A phenylalanine on a helix of the target, a PBP domain-containing protein from a BD1-7 clade bacterium, is the landmark of this site. The starting design, a 70-residue minibinder, gathers side chains from all three of its helices around that ring. All structures and binding effects here are computed, not measured.

Target: MQWIKVISLSLIVGLSMIPSAYANVVVVTHPDNKNMVDLVEIRRMFLGKTKTWDDGSKVQPADLDAGQPGRDTFLKQVVRKSESSLNSYWARMLFSSKGKPPRQFVSPMAMQEWLIKTPGAIGYVDQADLNPSVKVLLVLE

Starting design: QNNRSFMEFLEAVAEELKKFGVTEKEREKLAELLLERLDSTPDRNYEELFEWMVKQMEEFKKKKSKSFQQ

Folding the sequences together gives this model.
Amino acid sequence: MQWIKVISLSLIVGLSMIPSAYANVVVVTHPDNKNMVDLVEIRRMFLGKTKTWDDGSKVQPADLDAGQPGRDTFLKQVVRKSESSLNSYWARMLFSSKGKPPRQFVSPMAMQEWLIKTPGAIGYVDQADLNPSVKVLLVLE
Amino acid sequence: QNNRSFMEFLEAVAEELKKFGVTEKEREKLAELLLERLDSTPDRNYEELFEWMVKQMEEFKKKKSKSFQQ
Repeated sequence: MQWIKVISLSLIVGLSMIPSAYANVVVVTHPDNKNMVDLVEIRRMFLGKTKTWDDGSKVQPADLDAGQPGRDTFLKQVVRKSESSLNSYWARMLFSSKGKPPRQFVSPMAMQEWLIKTPGAIGYVDQADLNPSVKVLLVLE
Repeated sequence: QNNRSFMEFLEAVAEELKKFGVTEKEREKLAELLLERLDSTPDRNYEELFEWMVKQMEEFKKKKSKSFQQ
């Protein structure tokens, strides 16, 4: 009788202490995009500094709304700017007509539905949200 | 507030700037004024902030008019 109660209590505590699975953020693009890029070029695309792929097609960067899975990781590892620094950057770029921030999406699902329809698009998602119809360019560590 | 609302606000201000014929130096100063205002004001009412930005643009225009008259 007591052994059953102890086992049940241990199971409940064990389940409640399981951390969320580590999920990598993946950089994704339109399924027909044959271009290859590294982190340096991806960062430049998301900062509006690179506007064309090597094949000459237009880069169309996509971002997620604040709080969406994977966004904090992407900003930290790829953009490498604080939120306030990024706000400063886009204020100056927009006011000087030197570029526009990435198009923003409410969810990974909405972004990837757009990516599939948009040649030259580039975005990112938490790997757990990956749509099998988009192409993975890079897995962030 | 979400980062989409902030980016929409910035785009609206940038579109309005086209109407005022401001120089690149004036655009840089306006960006600095906005960022300073955002640092000093914890509540973000983008309608009030937009109107405040328009007033800053009008002040630059007003200073130009006084300079040419003198």

The ring is Phe95, and the target's Trp90, Ala91 and Leu94 extend the nonpolar surface beside it. Each round edits the template, the best design so far.

Tyrosine in place of Met7, on the binder's first helix, is predicted to bind better. It keeps methionine's packing against the target's Trp90 and Pro101 and also reaches Gln104. A flat ring plausibly suits these cyclic neighbors, and Tyr7 joins the template.

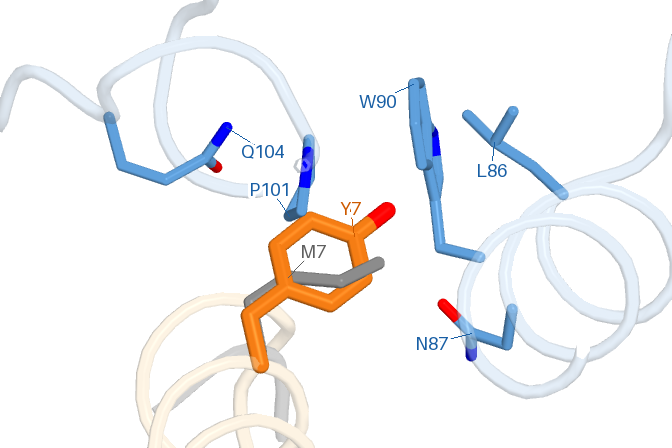
Tyrosine (orange) in place of Met7 (gray), with the target's Trp90, Pro101 and Gln104 (blue). Each close-up shows one of several predicted models, with close polar atoms joined by dashes; the text goes by what most predictions agree on, which may be fewer bonds.

With serine in place of Asn3, in the binder's opening loop, the predicted effect is negative. Asparagine packs against the target's Ala66 and hydrogen-bonds to its backbone and to Gln104. The shorter serine keeps the Gln104 bond but trades Ala66 for Arg71, apparently a poor exchange.

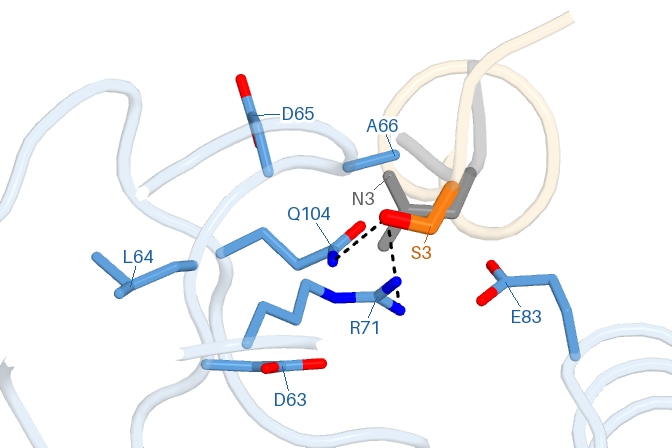
Serine in place of Asn3, with the target's Ala66, Arg71 and Gln104.

Glutamine in place of Glu11, on the first helix, comes out behind in the prediction. Both side chains lie against the target's Leu94, so the contacts leave the loss unexplained.

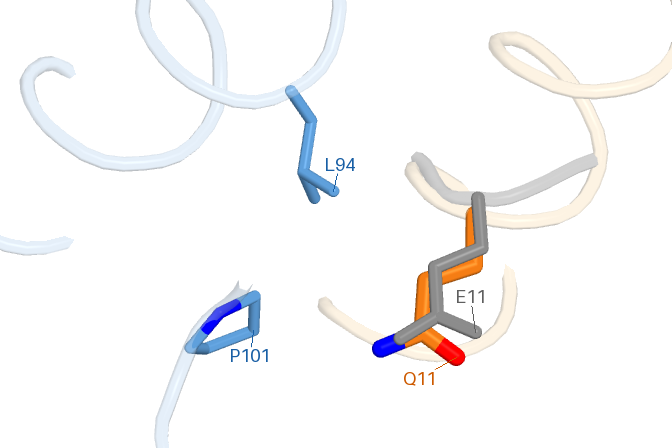
Glutamine in place of Glu11, with the target's Leu94 and Pro101.

Leucine in place of Ala31 on the second helix, with asparagine in place of Tyr46 on the third, is predicted to bind far worse. Leucine adds the target's Ala91 to alanine's contacts with Arg92 and Phe95. The binder's Glu11 gains a salt bridge to the target's Lys100, while Asn3 loses its hydrogen bonds. Position 46 has no steady target contact either way, so losing its ring might disturb the binder's own fold.

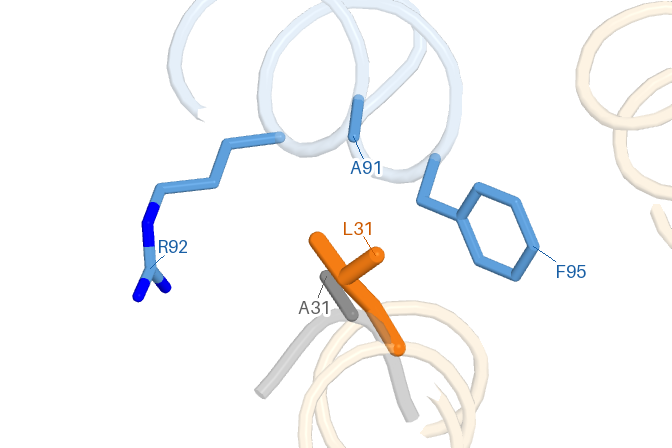
Leucine in place of Ala31, with the target's Ala91, Arg92 and Phe95.

The next round puts glutamine in place of Glu11 and, on the second helix, valine in place of Leu30, serine in place of Glu32 and isoleucine in place of Leu35. The set is predicted to destabilize the complex greatly. Glutamine still meets the target's Leu94, but serine gives up a salt bridge to Arg92. Valine only grazes Phe95 and isoleucine only grazes Ser88 and Ala91, whereas the leucines sit against Phe95 and Ser88 respectively. Several small losses may be adding up.

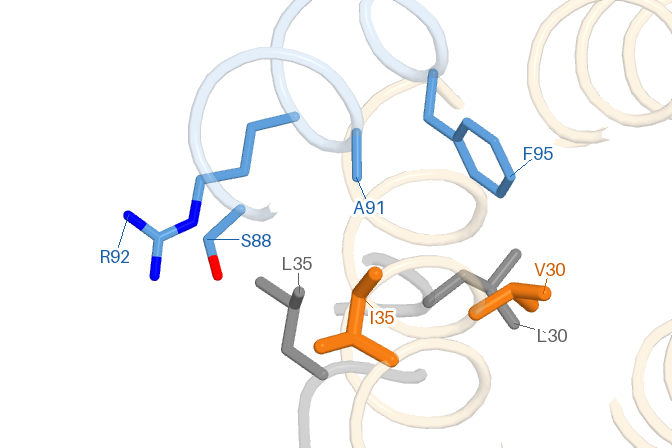
Isoleucine in place of Leu35 and valine in place of Leu30, with the target's Ser88, Ala91, Arg92 and Phe95.

Tryptophan in place of Tyr7 comes out far behind in the prediction. It retains tyrosine's partners, adds the target's Leu86 and Asn87, and hydrogen-bonds to Gln104. These gains do not explain the result; perhaps the double ring is too bulky to sit comfortably.

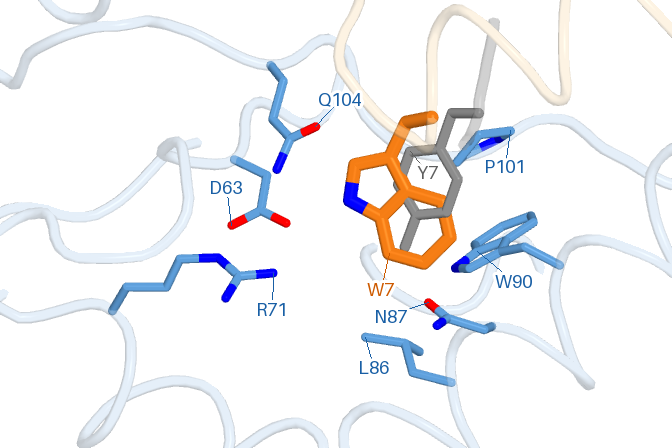
Tryptophan in place of Tyr7, with the target's Leu86, Asn87, Trp90, Pro101 and Gln104.

For proline in place of Glu32, the predicted effect is strongly negative. The salt bridge to the target's Arg92 goes, and proline, lacking a backbone NH, probably distorts the second helix. Farther off, the binder's loop changes partners and its Met53 leaves the target's Phe95.

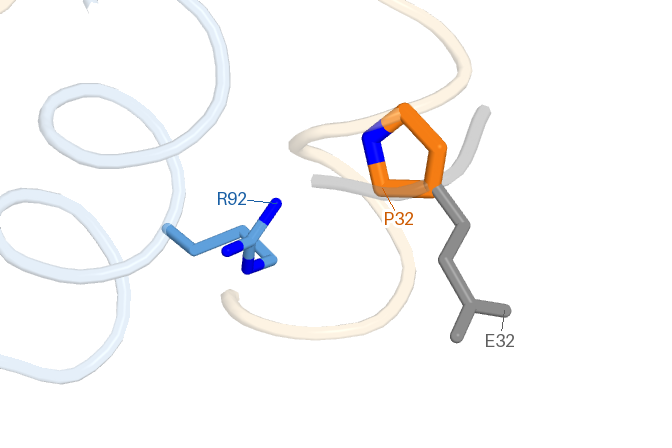
Proline in place of Glu32, with the target's Arg92.

Leucine in place of Ala31, now with phenylalanine in place of Leu35, is predicted to stabilize the complex. Leu31 again covers the target's Ala91, Arg92 and Phe95, and the ring extends position 35 from Ser88 to Asn87 and Ala91. Together they seem to fill the space between the helices, and both enter the template. In hindsight, Asn46 is the likelier cause of the earlier loss with Leu31.

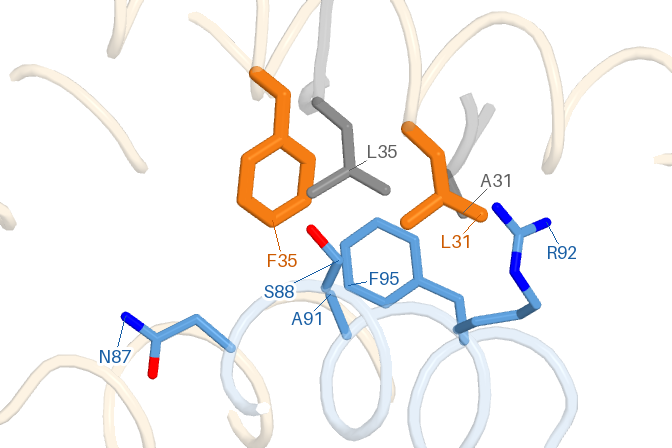
Leucine in place of Ala31 and phenylalanine in place of Leu35, with the target's Asn87, Ser88, Ala91, Arg92 and Phe95.

Along the second helix come isoleucine in place of Arg27, lysine in place of Glu28, isoleucine in place of Leu31 and leucine in place of Phe35. This variant is predicted to bind much worse. The binder adopts a different pose in which none of these positions holds the target, abandoning their contacts from Asn87 to Phe95. No single edit can be blamed.

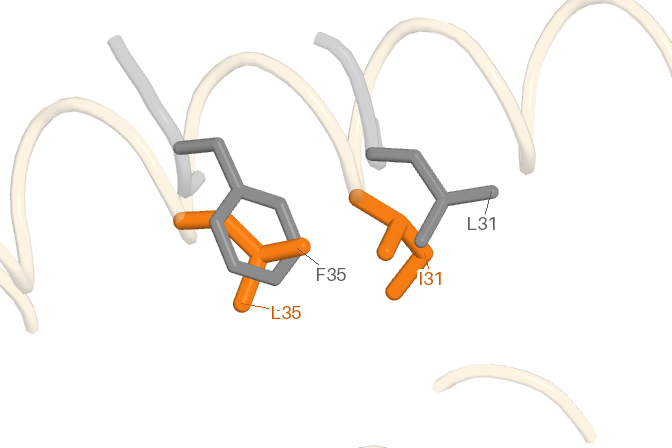
Isoleucine in place of Leu31 and leucine in place of Phe35, with the old binder laid onto the new pose and no target residue near enough to draw.

Aspartate in place of Glu11 and isoleucine in place of Val13, both on the first helix, fall far behind in the prediction. Isoleucine meets the target's Phe95 as valine does, but the shorter aspartate hardly reaches Leu94. The binder's Leu10 also loses Phe95 and its Ala14 loses Leu94, suggesting a less snug helix.

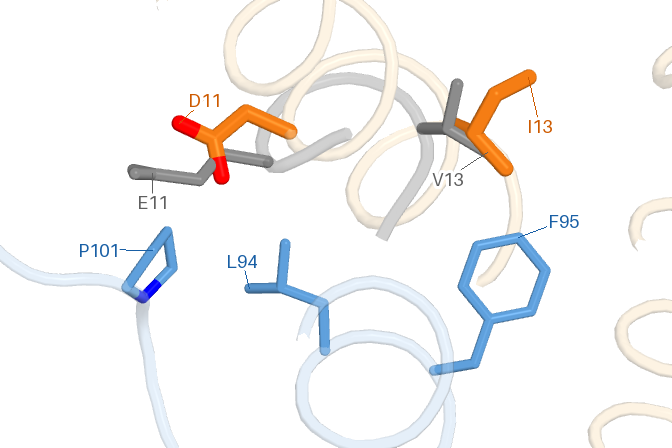
Aspartate in place of Glu11 and isoleucine in place of Val13, with the target's Leu94, Phe95 and Pro101.

Alone, isoleucine in place of Val13 is predicted to bind worse. Contact with the target's Phe95 persists, though the extra carbon may crowd it. The milder loss implies that aspartate contributes to the preceding result.

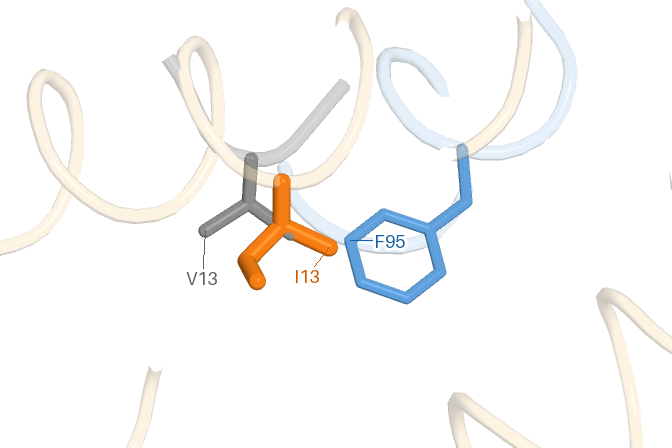
Isoleucine in place of Val13, with the target's Phe95.

Tyrosine in place of Glu11 leaves predicted binding about the same. The ring keeps the target's Leu94 and adds Lys100 and Pro101, so a negative charge seems dispensable when other packing is available. The template retains glutamate.

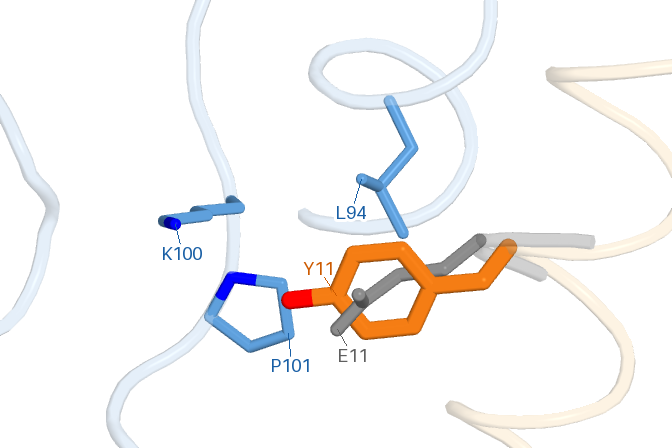
Tyrosine in place of Glu11, with the target's Leu94, Lys100 and Pro101.

Another round combines proline in place of Asn3, threonine in place of Ser5, methionine in place of Leu17 and glutamate in place of Ser40. It comes out ahead in the prediction. In the loop, threonine packs against and hydrogen-bonds to the target's Gln104, where serine has no lasting contact. The binder's Arg4 also gains the Gln104 backbone and Val106. On the first helix, methionine keeps leucine's contact with the target's Phe95. Neither position 3, by now disengaged, nor position 40 on the second helix holds the target before or after. A better anchored loop is a plausible reason, though no edit is isolated, and all four are carried forward.

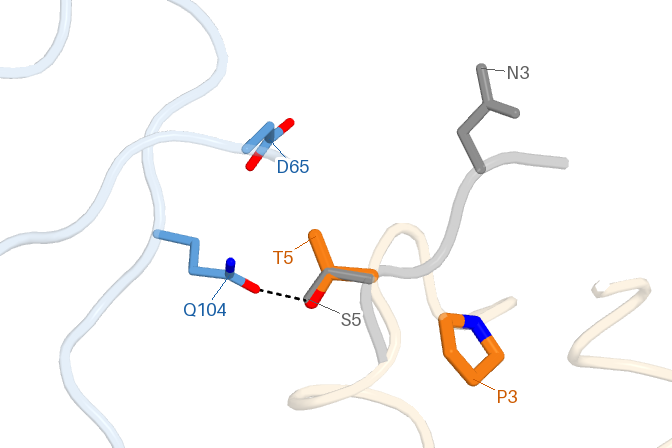
Proline in place of Asn3 and threonine in place of Ser5, with the target's Asp65 and Gln104 and the old binder laid onto the new pose.

Proline in place of Leu10, with threonine in place of Leu31, is predicted to destabilize the complex severely. No reliable binding arrangement emerges. In the template, Leu10 spans the target's Trp90, Ala91, Leu94 and Phe95, and Leu31 covers the adjoining surface. The edits remove nonpolar bulk from both, and proline may also break the first helix.

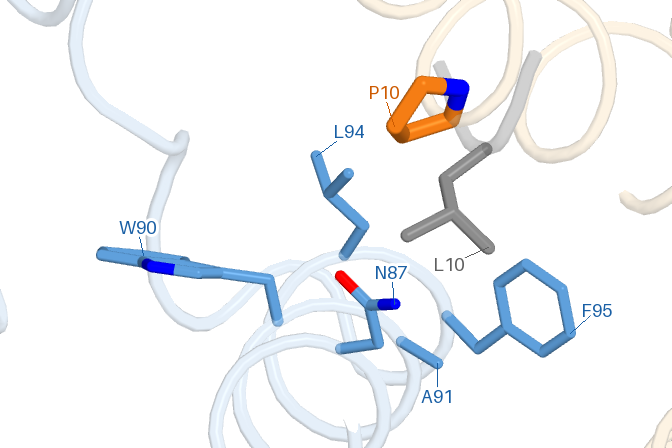
Proline in place of Leu10, laid onto the earlier design's pose, with the target's Trp90, Ala91, Leu94 and Phe95.

With aspartate in place of Glu11, arginine in place of Ala14, phenylalanine in place of Leu31 and histidine in place of Leu34, the predicted effect is heavily negative. Aspartate merely brushes the target's Leu94, and arginine, while keeping alanine's contact there, brings its positive charge near Lys100. On the second helix, phenylalanine keeps Leu31's partners, but histidine loses the target's Phe95, as does the binder's Met53. Repulsion and a less covered ring could both contribute.

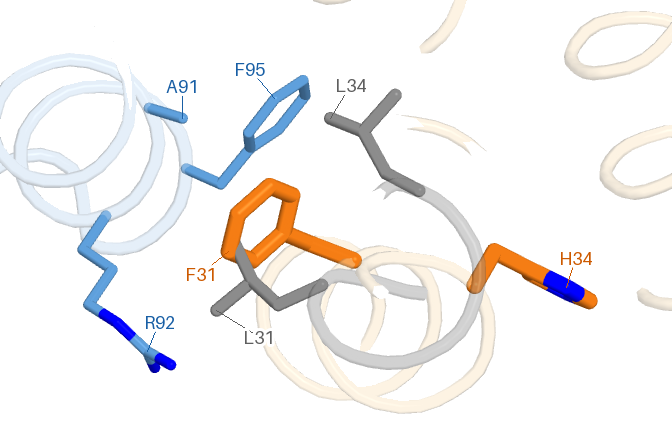
Phenylalanine in place of Leu31 and histidine in place of Leu34, with the target's Ala91, Arg92 and Phe95.

Isoleucine in place of Arg4, leucine in place of Phe6, glutamate in place of Arg27 and tyrosine in place of Phe35 are together predicted to bind far worse. Position 4 loses its salt bridge to the target's Asp65 along with Gln104 and Val106, and position 27 loses Phe95 and Ser96. Leu6, on the first helix, adds the target's Trp90 to Asn87, while Tyr35 trades Ser88 for Arg92. The pose shifts, drawing the binder's Thr5 and Tyr7 off Gln104, perhaps because both arginine anchors are gone.

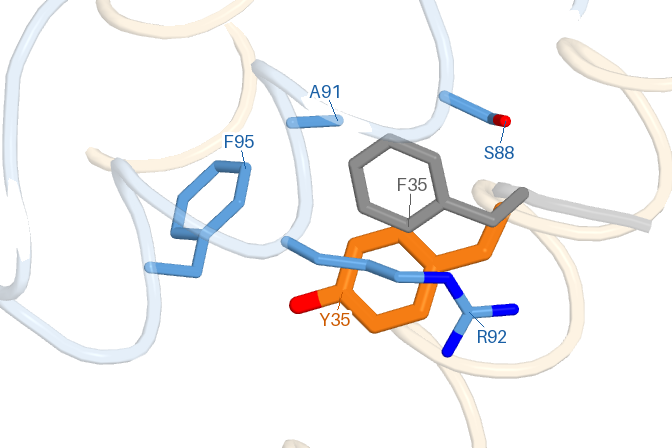
Tyrosine in place of Phe35, with the target's Ser88, Ala91, Arg92 and Phe95 and the old binder laid onto the new pose.

The best design carries Pro3, Thr5, Tyr7, Met17, Leu31, Phe35 and Glu40. It is predicted to bind far better than the start, with a confidently modelled interface.

Final design: QNPRTFYEFLEAVAEEMKKFGVTEKEREKLLELLFERLDETPDRNYEELFEWMVKQMEEFKKKKSKSFQQ

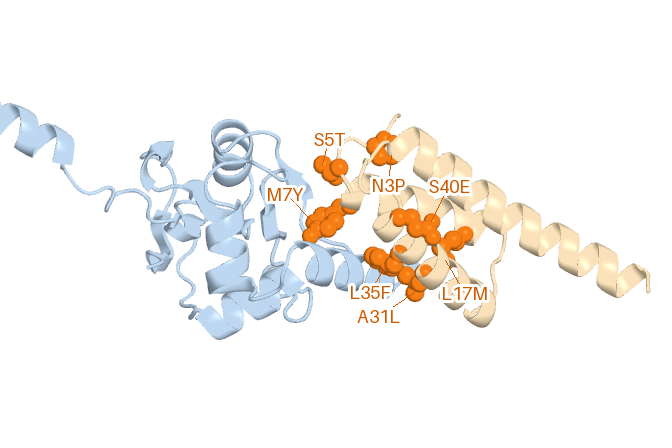
The final complex, with the target pale blue, the binder pale orange and the side chains that differ from the start as orange spheres.

The predictions favor a close-fitting nonpolar collar around the target's Phe95, supplied by the binder's Leu10, Val13, Met17, Leu31, Leu34 and Met53 and edged by Arg27. They favor tyrosine at binder position 7, against the target's Trp90 and Pro101, and phenylalanine at 35, paired with Leu31, over the target's Ser88 and Ala91. Position 11 does best with glutamate or tyrosine against the target's Leu94. At the polar edge, the preferred loop offers Arg4 to the target's Asp65 and Thr5 to its Gln104. The predictions argue against tryptophan at 7, isoleucine at 13, glutamine or aspartate at 11 and proline within the contacting helices. Less certainly, since those edits come in groups, they discourage polar side chains in the collar and added positive charge near the target's Lys100.